Side-chain replacements in an antibody Fv modelled against a DUF7660 domain-containing protein

The starting design was an antibody Fv that sat across the C-terminal end of its target, a DUF7660 domain-containing protein, and reached onto an adjacent loop. All structures and binding outcomes described here were computed, not measured.

Target sequence: MTMELESYLDKVIDEASFLEFARALQADKADEDRSEKKNPSNPYSHGCNGWQNTTIEGFLESAAAWAEDCDFGEALEPNANPWKKFALFLYGGKIYE

Starting design: VH: EVQLQQSGAELVRPGALVKLSCKASGFTSNYYFIHWVKQRPEQGLEWIGWIYRPTLIIIYDPRFRGKASITADTSSNTAYLQLSSLTSEDAAVYYCATPQLYEGQALAYWGQGTTLTVSA VL: DIQMTQSPSSLFASLGGKVTITCKASQDTSDVLAWFQHKPGKGPRLLIHYASYLQPGIPSRFSGSGSGRDYSFSISNLEPEDIATYYCLQYRGLKTFGGGTKLEIK

Predicted structure:
């Protein structure tokens, strides 16, 4: 059974688990990019893994906007440590448009 | 094709609490975001917020913080909108909606709406 | 928070004619803007996404254009079924609907 990206996110508590999440996030994007090469979606749609942003600038803008709009996910996980907050920030870059 | 089935009409008293539901069926593996939208005849459409079902991350429009609570059941394809301290301003039709996978947050699929009436 | 100003609030038009509706955003939305048709008793219908991209199954007499802060939506060859209220939605970040445009056909 393969671990889902969200399982890696849930497990983030320290530097090591953050790096595991960061690698899972990278692999998730790489997998989407491979799927787009084999079966391209239309030019105005997103890929099969649900990445909302296709450029580095767009990813960072969305991550920052998400952090501002929801206070780094404070309502979901109050008082999360900095590694978890950084992981949630990066995840926002994937899902927030 | 996804289908969004919403709970039935509600008639409630001022100050009460109500919980509306939205169940997705069909090809539900593509429906990670559930949005809620309020419609009053003379005020048009207002976006309330969304829940991202895989992690339960929630975003609210600031105007609905403290009024609305969005939740989801991770074992089913159901999202909920809870409205508290009801007043006549909350009487409206409430829609759930979801984007199509690959289309960003453009709300392609909508439920039939749930009418909420608040009696004096 | 992005505000959307939709104009006009209501329109009267003739069958076979053309109408244009505009939405102006308080800040750049990067083309992340949609157009909806809403009829009483039904959920809204997505017509256009990403400013100009027609949703599958929507007739080509519906069109959208614009960029940055200024967006337009047009219906040509108006039909009786086009009687509805139309909304823009900016959907980058927090989502904001325009105030709506009620279209009536005489």
């Amino acid at each position: 059974m393969t671990m889902e990206l969200e399982s890696y996110l849930d497990k983030v508590i320290d530097e090591a688990s953050f790096l595991e999440f960061a690698r899972a996030l990278q692999a998730d994007k790489a997998d989407e990019d491979r799927s787009e090469k084999k079966n391209p979606s239309n030019p105005y749609s997103h890929g099969c893994n649900g990445w909302q942003n296709t450029t580095i600038e767009g990813f960072l803008e969305s991550a920052a906007a998400w952090a501002e709009d929801c206070d780094f996910g404070e309502a979901l996980e109050p008082n999360a440590n900095p590694w978890k907050k950084f992981a949630l920030f990066l995840y926002g870059g994937k899902i927030y448009e | 094709e996804v289908q969004l089935q919403q709970s039935g009409a509600e008639l409630v008293r001022p100050g009460a609490l109500v919980k509306l539901s939205c169940k997705a069926s069909g090809f539900t593996s593509n429906y990670y975001f559930i949005h809620w939208v309020k419609q009053r005849p003379e005020q048009g459409l207002e976006w309330i917020g969304w829940i991202y079902r895989p992690t339960l991350i929630i975003i609210y429009d600031p105007r609905f913080r403290g009024k609305a609570s969005i939740t989801a059941d991770t074992s089913s394809n159901t999202a909920y909108l809870q409205l508290s301290s009801l007043t006549s301003e909350d009487a409206a039709v409430y829609y759930c909606a979801t984007p199509q996978l690959y289309e960003g947050q453009a709300l392609a699929y909508w439920g039939q709406g749930t009418t909420l009436t608040v009696s004096a | 928070d992005i505000q959307m100003t939709q104009s006009p609030s209501s329109l009267f038009a003739s069958l076979g004619g053309k109408v244009t509706i505009t939405c102006k955003a308080s800040q750049d939305t990067s083309d992340v803007l949609a157009w909806f048709q809403h009829k009483p008793g039904k959920g809204p219908r997505l017509l256009i996404h990403y400013a100009s991209y027609l949703q599958p199954g929507i007739p080509s007499r519906f069109s959208g254009s614009g960029s940055g802060r200024d967006y337009s939506f047009s219906i040509s060859n108006l039909e009786p079924e086009d009687i509805a209220t139309y909304y823009c939605l900016q959907y980058r970040g927090l989502k904001t609907f325009g105030g709506g445009t009620k279209l009536e056909i005489k």

Numbering is sequential along each chain, and binder residues are marked VH or VL. VH Phe33, Trp50 and Tyr52 formed an aromatic surface against target Tyr91, Ile95 and Tyr96. The target's terminal Glu97 lay among VL Val32, Tyr50, Tyr91 and Gly93 and VH Gln105, while VL Arg92 formed a salt bridge with target Glu61. In CDR-H3, VH Tyr102 ran along the target loop from His46 to Cys48. Each step modified the best design so far, termed the incumbent.

In step 1, VL Y91R probably weakened binding, according to the prediction. The CDR-L3 tyrosine had rested against target Glu97. Although arginine can pair with a carboxylate, the variant had no reliable binding geometry, suggesting that an opposite charge was not enough at this position.

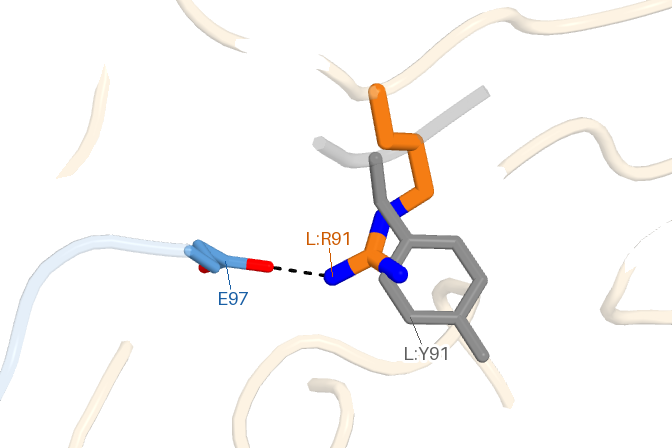
VL Y91R beside target Glu97, with the old side chain in gray, the new one in orange and the target in blue. Dashes in these pictures mark polar contacts in a single prediction; a bond that most other predictions lack is treated as absent in the text.

In step 2, VH Y31N with VH I58L made for an essentially unchanged binder in the model. Neither original residue had touched the target consistently. VH Asn31 gained a hydrogen bond to the backbone of target Asn49, VH Leu58 grazed target Trp66, and VH Ile59 reached target Asp69. These additions brought no evident benefit, and the replacements were not kept.

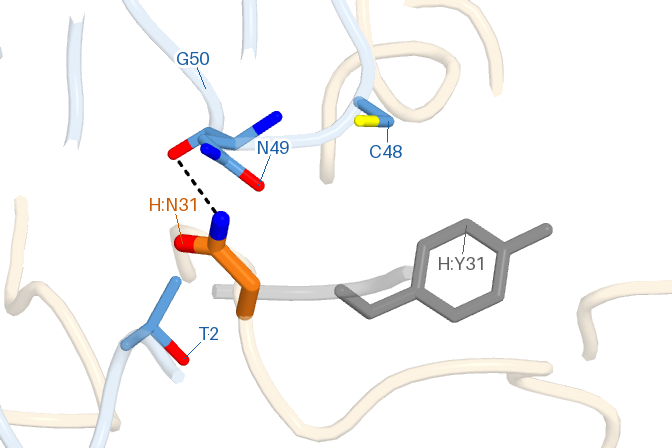
VH Y31N near target Cys48, Asn49 and Gly50, with the old binder superposed on the new pose.

In step 3, the variant carrying VH W50V, T55H and Q105K with VL G93H was predicted to underperform the incumbent. VH Trp50 had covered target Tyr96, VH Thr55 had met target Glu6 and Tyr91, and the other replaced residues had made backbone hydrogen bonds to target Glu97. No dependable pose emerged. Lost aromatic surface was one possible cause, but no replacement could be singled out.

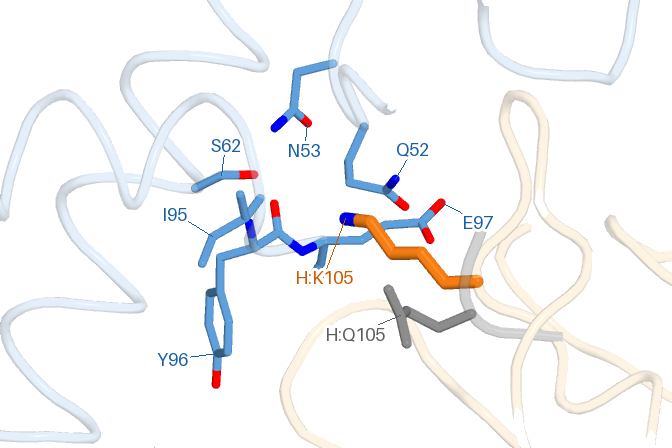
VH Q105K near target Gln52, Ile95 and Glu97, with the variant superposed on the earlier pose.

In step 4, predicted affinity after VH W50I and P54K with VL Y91Q and L94H was reduced. The original residues had contacted target Tyr96, Glu6, Glu97 and Asp69, respectively. The variant could not be placed with confidence, perhaps because both chains had lost aromatic support for the target's C-terminus.

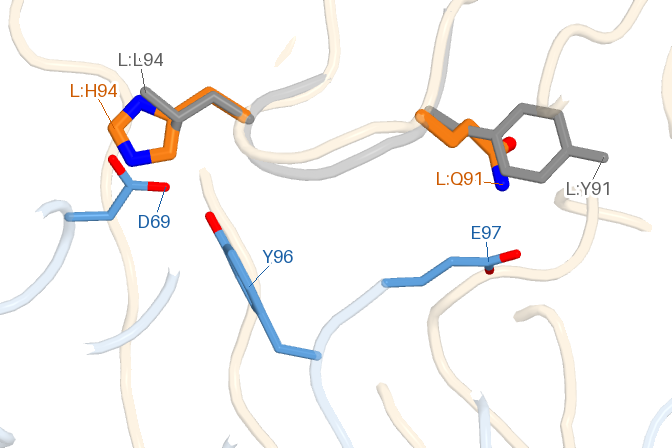
VL L94H and Y91Q near target Asp69, Tyr96 and Glu97, overlaid on the earlier pose.

In step 5, modelled binding probably deteriorated with VH L56M and Y102Q plus VL Y50L and Y53D. VH Leu56 had only skimmed target Leu76, but the tyrosines had engaged the target's His46 loop, Glu97 and Tyr44, respectively. Removing these rings together plausibly cost too much contact surface, and the new arrangement remained uncertain.

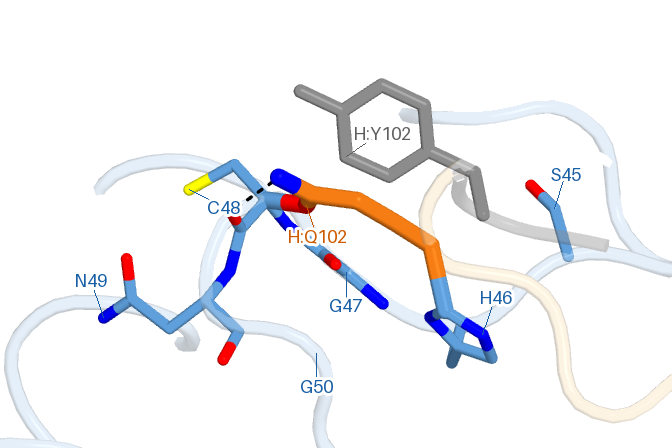
VH Y102Q beside the target loop from Ser45 to Gly50.

In step 6, VH Y102V alone made for a worse predicted binder. The tyrosine had lain along target His46, Gly47 and Cys48, with a main-chain hydrogen bond to His46. Valine retains the backbone groups for that bond, yet gave no trustworthy pose. Its short, branched side chain may have covered the loop poorly.

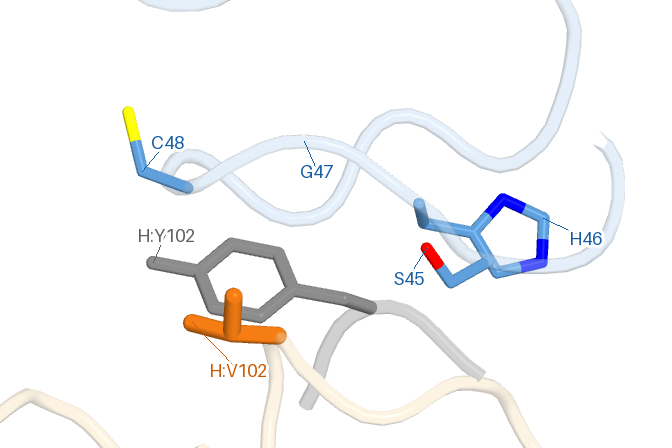
VH Y102V beside target Ser45, His46, Gly47 and Cys48.

In step 7, the combination of VH T55W and G104E with VL V32P and G93N fell below the incumbent in computed binding. VH Thr55 had adjoined target Glu6 and Tyr91, and the others had bordered target Glu97. The variant's placement was unresolved. Crowding, lost glycine flexibility and repulsion between glutamates were all possible explanations.

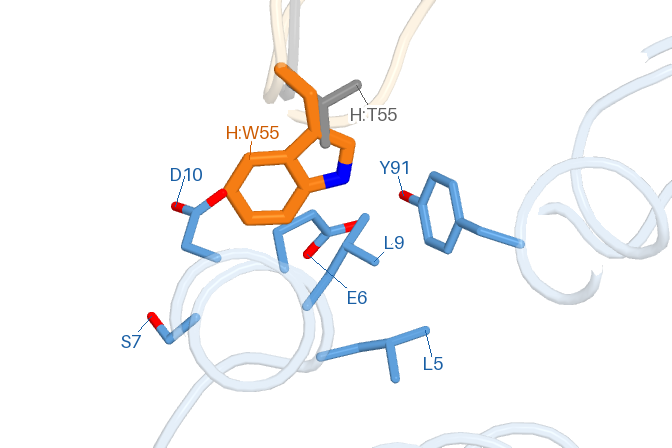
VH T55W near target Glu6, Leu9 and Tyr91, overlaid on the earlier pose.

In step 8, expected affinity after VH L56Q and VL Y50D was lower. The leucine had made only marginal contact with target Leu76, whereas the tyrosine had hydrogen-bonded to target Glu97. No convincing complex resulted. Aspartate might have repelled the acidic terminus, although its effect was not isolated.

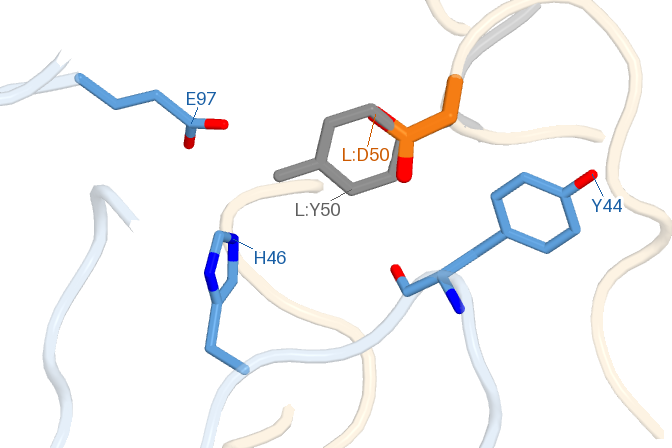
VL Y50D near target Tyr44, His46 and Glu97, overlaid on the earlier pose.

In step 9, the calculation indicated that binding probably worsened with VH Y52A and VL Y53F. VH Tyr52 had leaned on target Tyr91 and Ile95, and VL Tyr53 on target Tyr44. New contacts could not be assigned. Alanine removed a whole ring and phenylalanine only a hydroxyl, but either loss could have mattered.

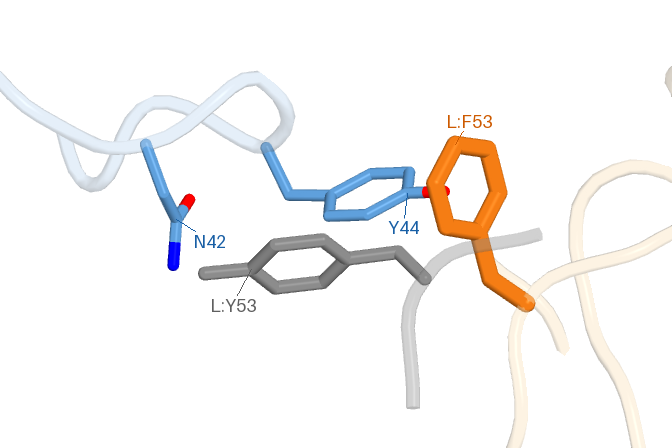
VL Y53F beside target Asn42 and Tyr44.

In step 10, VH Q105Y made for a poorer binder in the model. The CDR-H3 glutamine had touched target Glu97 and hydrogen-bonded to it through the backbone. The variant lacked a well-defined pose, possibly because a rigid ring fitted badly where a slender, flexible amide had sat.

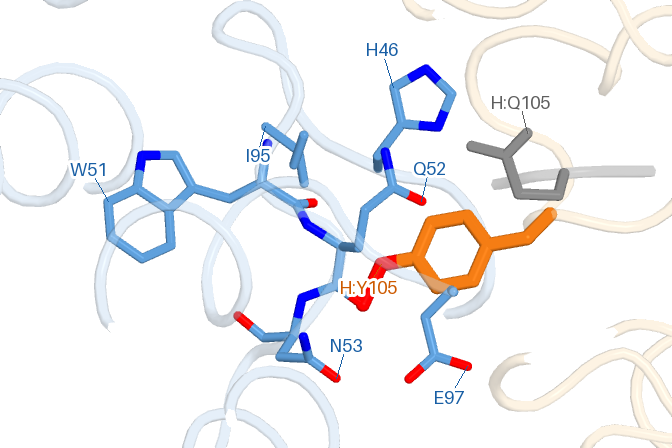
VH Q105Y among target His46, Gln52, Ile95 and Glu97.

In step 11, the VL Y53N variant was predicted to bind less well than the incumbent. The CDR-L2 tyrosine had rested against target Tyr44, and with asparagine no secure placement was found. The small polar side chain presumably could not reproduce the contact between aromatic rings.

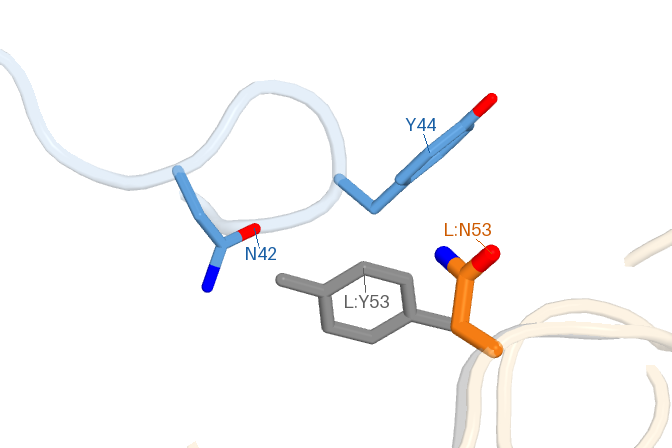
VL Y53N near target Asn42 and Tyr44, overlaid on the earlier pose.

In step 12, computed affinity after VH Y102L was reduced. The tyrosine's fit along target His46 to Cys48 gave way to an uncertain pose. As with valine, hydrophobicity alone seemed insufficient against this rather polar loop. The starting design therefore remained the incumbent.

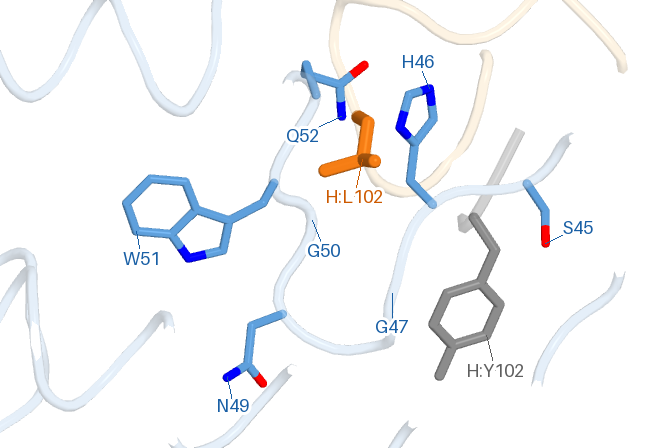
VH Y102L near target His46, Gly47 and Asn49, overlaid on the earlier pose.

In step 13, modelled binding probably improved with VH F33W, and this variant became the incumbent. The CDR-H1 phenylalanine had contacted target Ile95. Tryptophan kept that contact and also reached target Gln52, suggesting that the larger indole filled available space while preserving aromatic packing. Elsewhere, VH Tyr31 gained a hydrogen bond and packing with target Glu6, and VH Tyr102 met target Lys38.

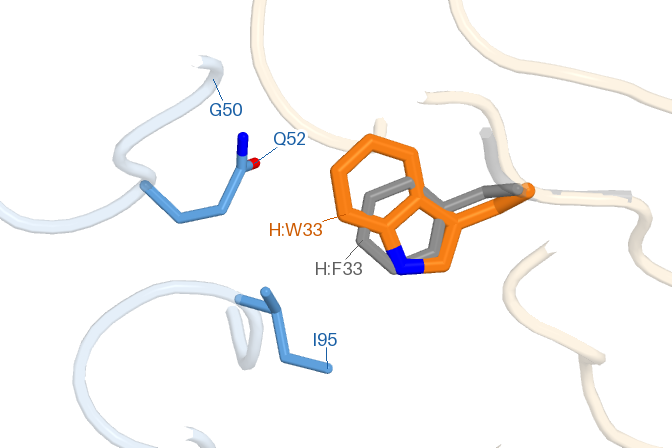
VH F33W beside target Gly50, Gln52 and Ile95.

In step 14, VH P54G, Y102F and E103N with VL Y91P made for a far worse predicted binder. In the incumbent, VH Tyr102 had hydrogen-bonded to the backbone of target His46 and Cys48, and VH Glu103 to target Asn42 and Ser45. VH Pro54 had touched target Glu6, and VL Tyr91 target Glu97. No credible pose remained. Polar contacts may have been lost, and removing one proline while adding another may have reshaped the binder's loops.

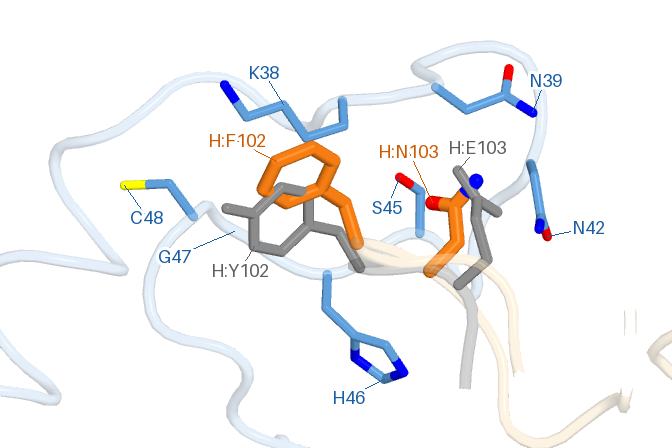
VH Y102F and E103N near target Lys38, Asn42 and Ser45 to Cys48, overlaid on the earlier pose.

In step 15, the variant with VH Y31K, I59K and Y102K plus VL V32K was predicted to outperform the incumbent, and all four lysines were carried forward. VL Lys32 turned a nonpolar contact with target Glu97 into a salt bridge. VH Lys102 stayed along target His46 to Cys48, adding a salt bridge to target Glu36 and a backbone hydrogen bond to target Ser45. VH Lys31 met target Asn49 in place of Glu6, and VH Lys59 kept target Tyr96 but left Trp66 and Cys70.

Elsewhere, VH Trp50 gained a hydrogen bond to the backbone of target Glu97, and VH Trp33 and Ile57 extended their packing, while VH Glu103 and Gln105 lost hydrogen bonds. Better charge complementarity with this acidic target was a reasonable inference, though no single lysine could be credited.

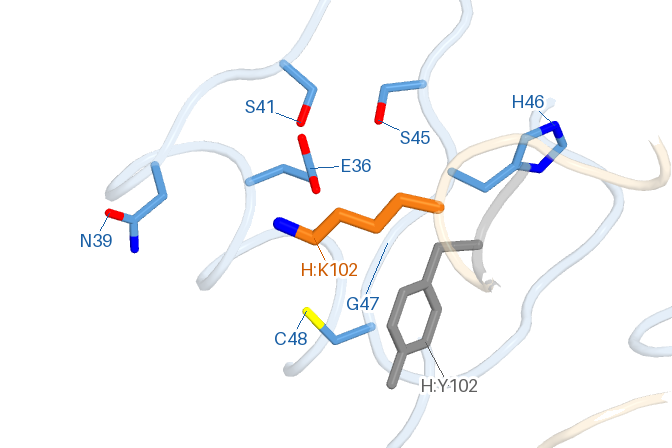
VH Y102K with target Glu36 and Ser45 to Cys48.

In step 16, predicted affinity after the reversions VH K59I and K102Y was greatly reduced, and the incumbent stood. VH Ile59 regained target Trp66 and Cys70, but VH Tyr102 touched only target His46, without the lysine's salt bridge or backbone hydrogen bonds. VH Trp50 lost its bond to target Glu97, and VH Ile57 lost contact with target Ile95 and Tyr96. New hydrogen bonds from VH Arg65 and Gly104 apparently did not compensate for the looser fit at both loop and terminus.

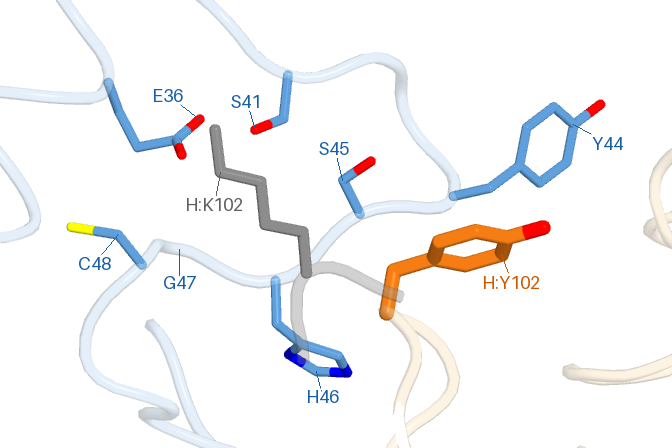
VH K102Y with target Glu36, Tyr44 and His46.

In step 17, computed binding probably improved with VH K102Y and VL Y91T, and both were retained. VH Tyr102 gave up the salt bridge to target Glu36 and contacted only target Gly47. VL Thr91 merely brushed target Glu97, as the tyrosine had in the incumbent, and VH Gln105 no longer lay against that glutamate. These contacts did not explain the gain. The result did show that VH Lys102 was dispensable in this setting, and the contrast with step 16 pointed to VH Lys59, VL Thr91 or both.

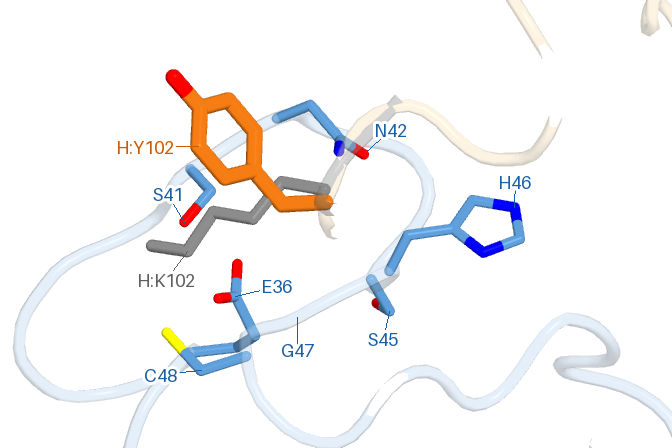
VH K102Y with target Glu36, Asn42 and Gly47.

The step 17 design was the best overall, differing from the start by VH Y31K, F33W and I59K and VL V32K and Y91T. It was predicted to bind far better than the starting design, with moderate confidence in its interface.

Final design: VH: EVQLQQSGAELVRPGALVKLSCKASGFTSNKYWIHWVKQRPEQGLEWIGWIYRPTLIIKYDPRFRGKASITADTSSNTAYLQLSSLTSEDAAVYYCATPQLYEGQALAYWGQGTTLTVSA VL: DIQMTQSPSSLFASLGGKVTITCKASQDTSDKLAWFQHKPGKGPRLLIHYASYLQPGIPSRFSGSGSGRDYSFSISNLEPEDIATYYCLQTRGLKTFGGGTKLEIK

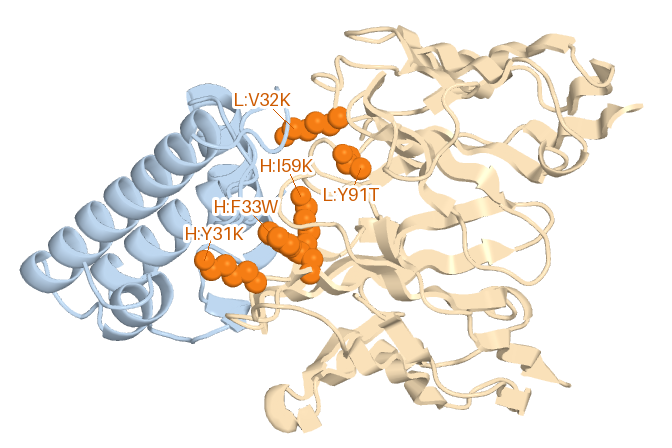
The final complex, with the target in pale blue, the binder in pale orange and side chains that differ from the start as orange spheres.

Taken together, the predictions favored a broad aromatic and nonpolar surface against target Tyr91, Ile95 and Tyr96, supplied by VH Trp33, Trp50, Tyr52 and Ile57. Tryptophan at VH 33 was the only replacement shown to help on its own. They also favored basic side chains facing the target's acids, with VL Lys32 at Glu97 and VL Arg92 at Glu61, supported by hydrogen bonds to the terminus from VH Trp50 and VL Gly93 and Lys95. The lysines at VH 31, VH 59 and VL 32, like threonine at VL 91, were favored only as parts of combinations. The target loop from Pro43 to Gln52 was suited by tyrosines at VL 50 and 53, glutamine at VH 105, and tyrosine or lysine at VH 102, depending on the other replacements.

The single replacements to avoid were valine or leucine at VH 102, tyrosine at VH 105, asparagine at VL 53 and arginine at VL 91, the last indicating that positive charge needed suitable placement. Less directly, the predictions argued against shrinking VH Trp50 or Tyr52 and against introducing acidic residues or prolines around target Glu97.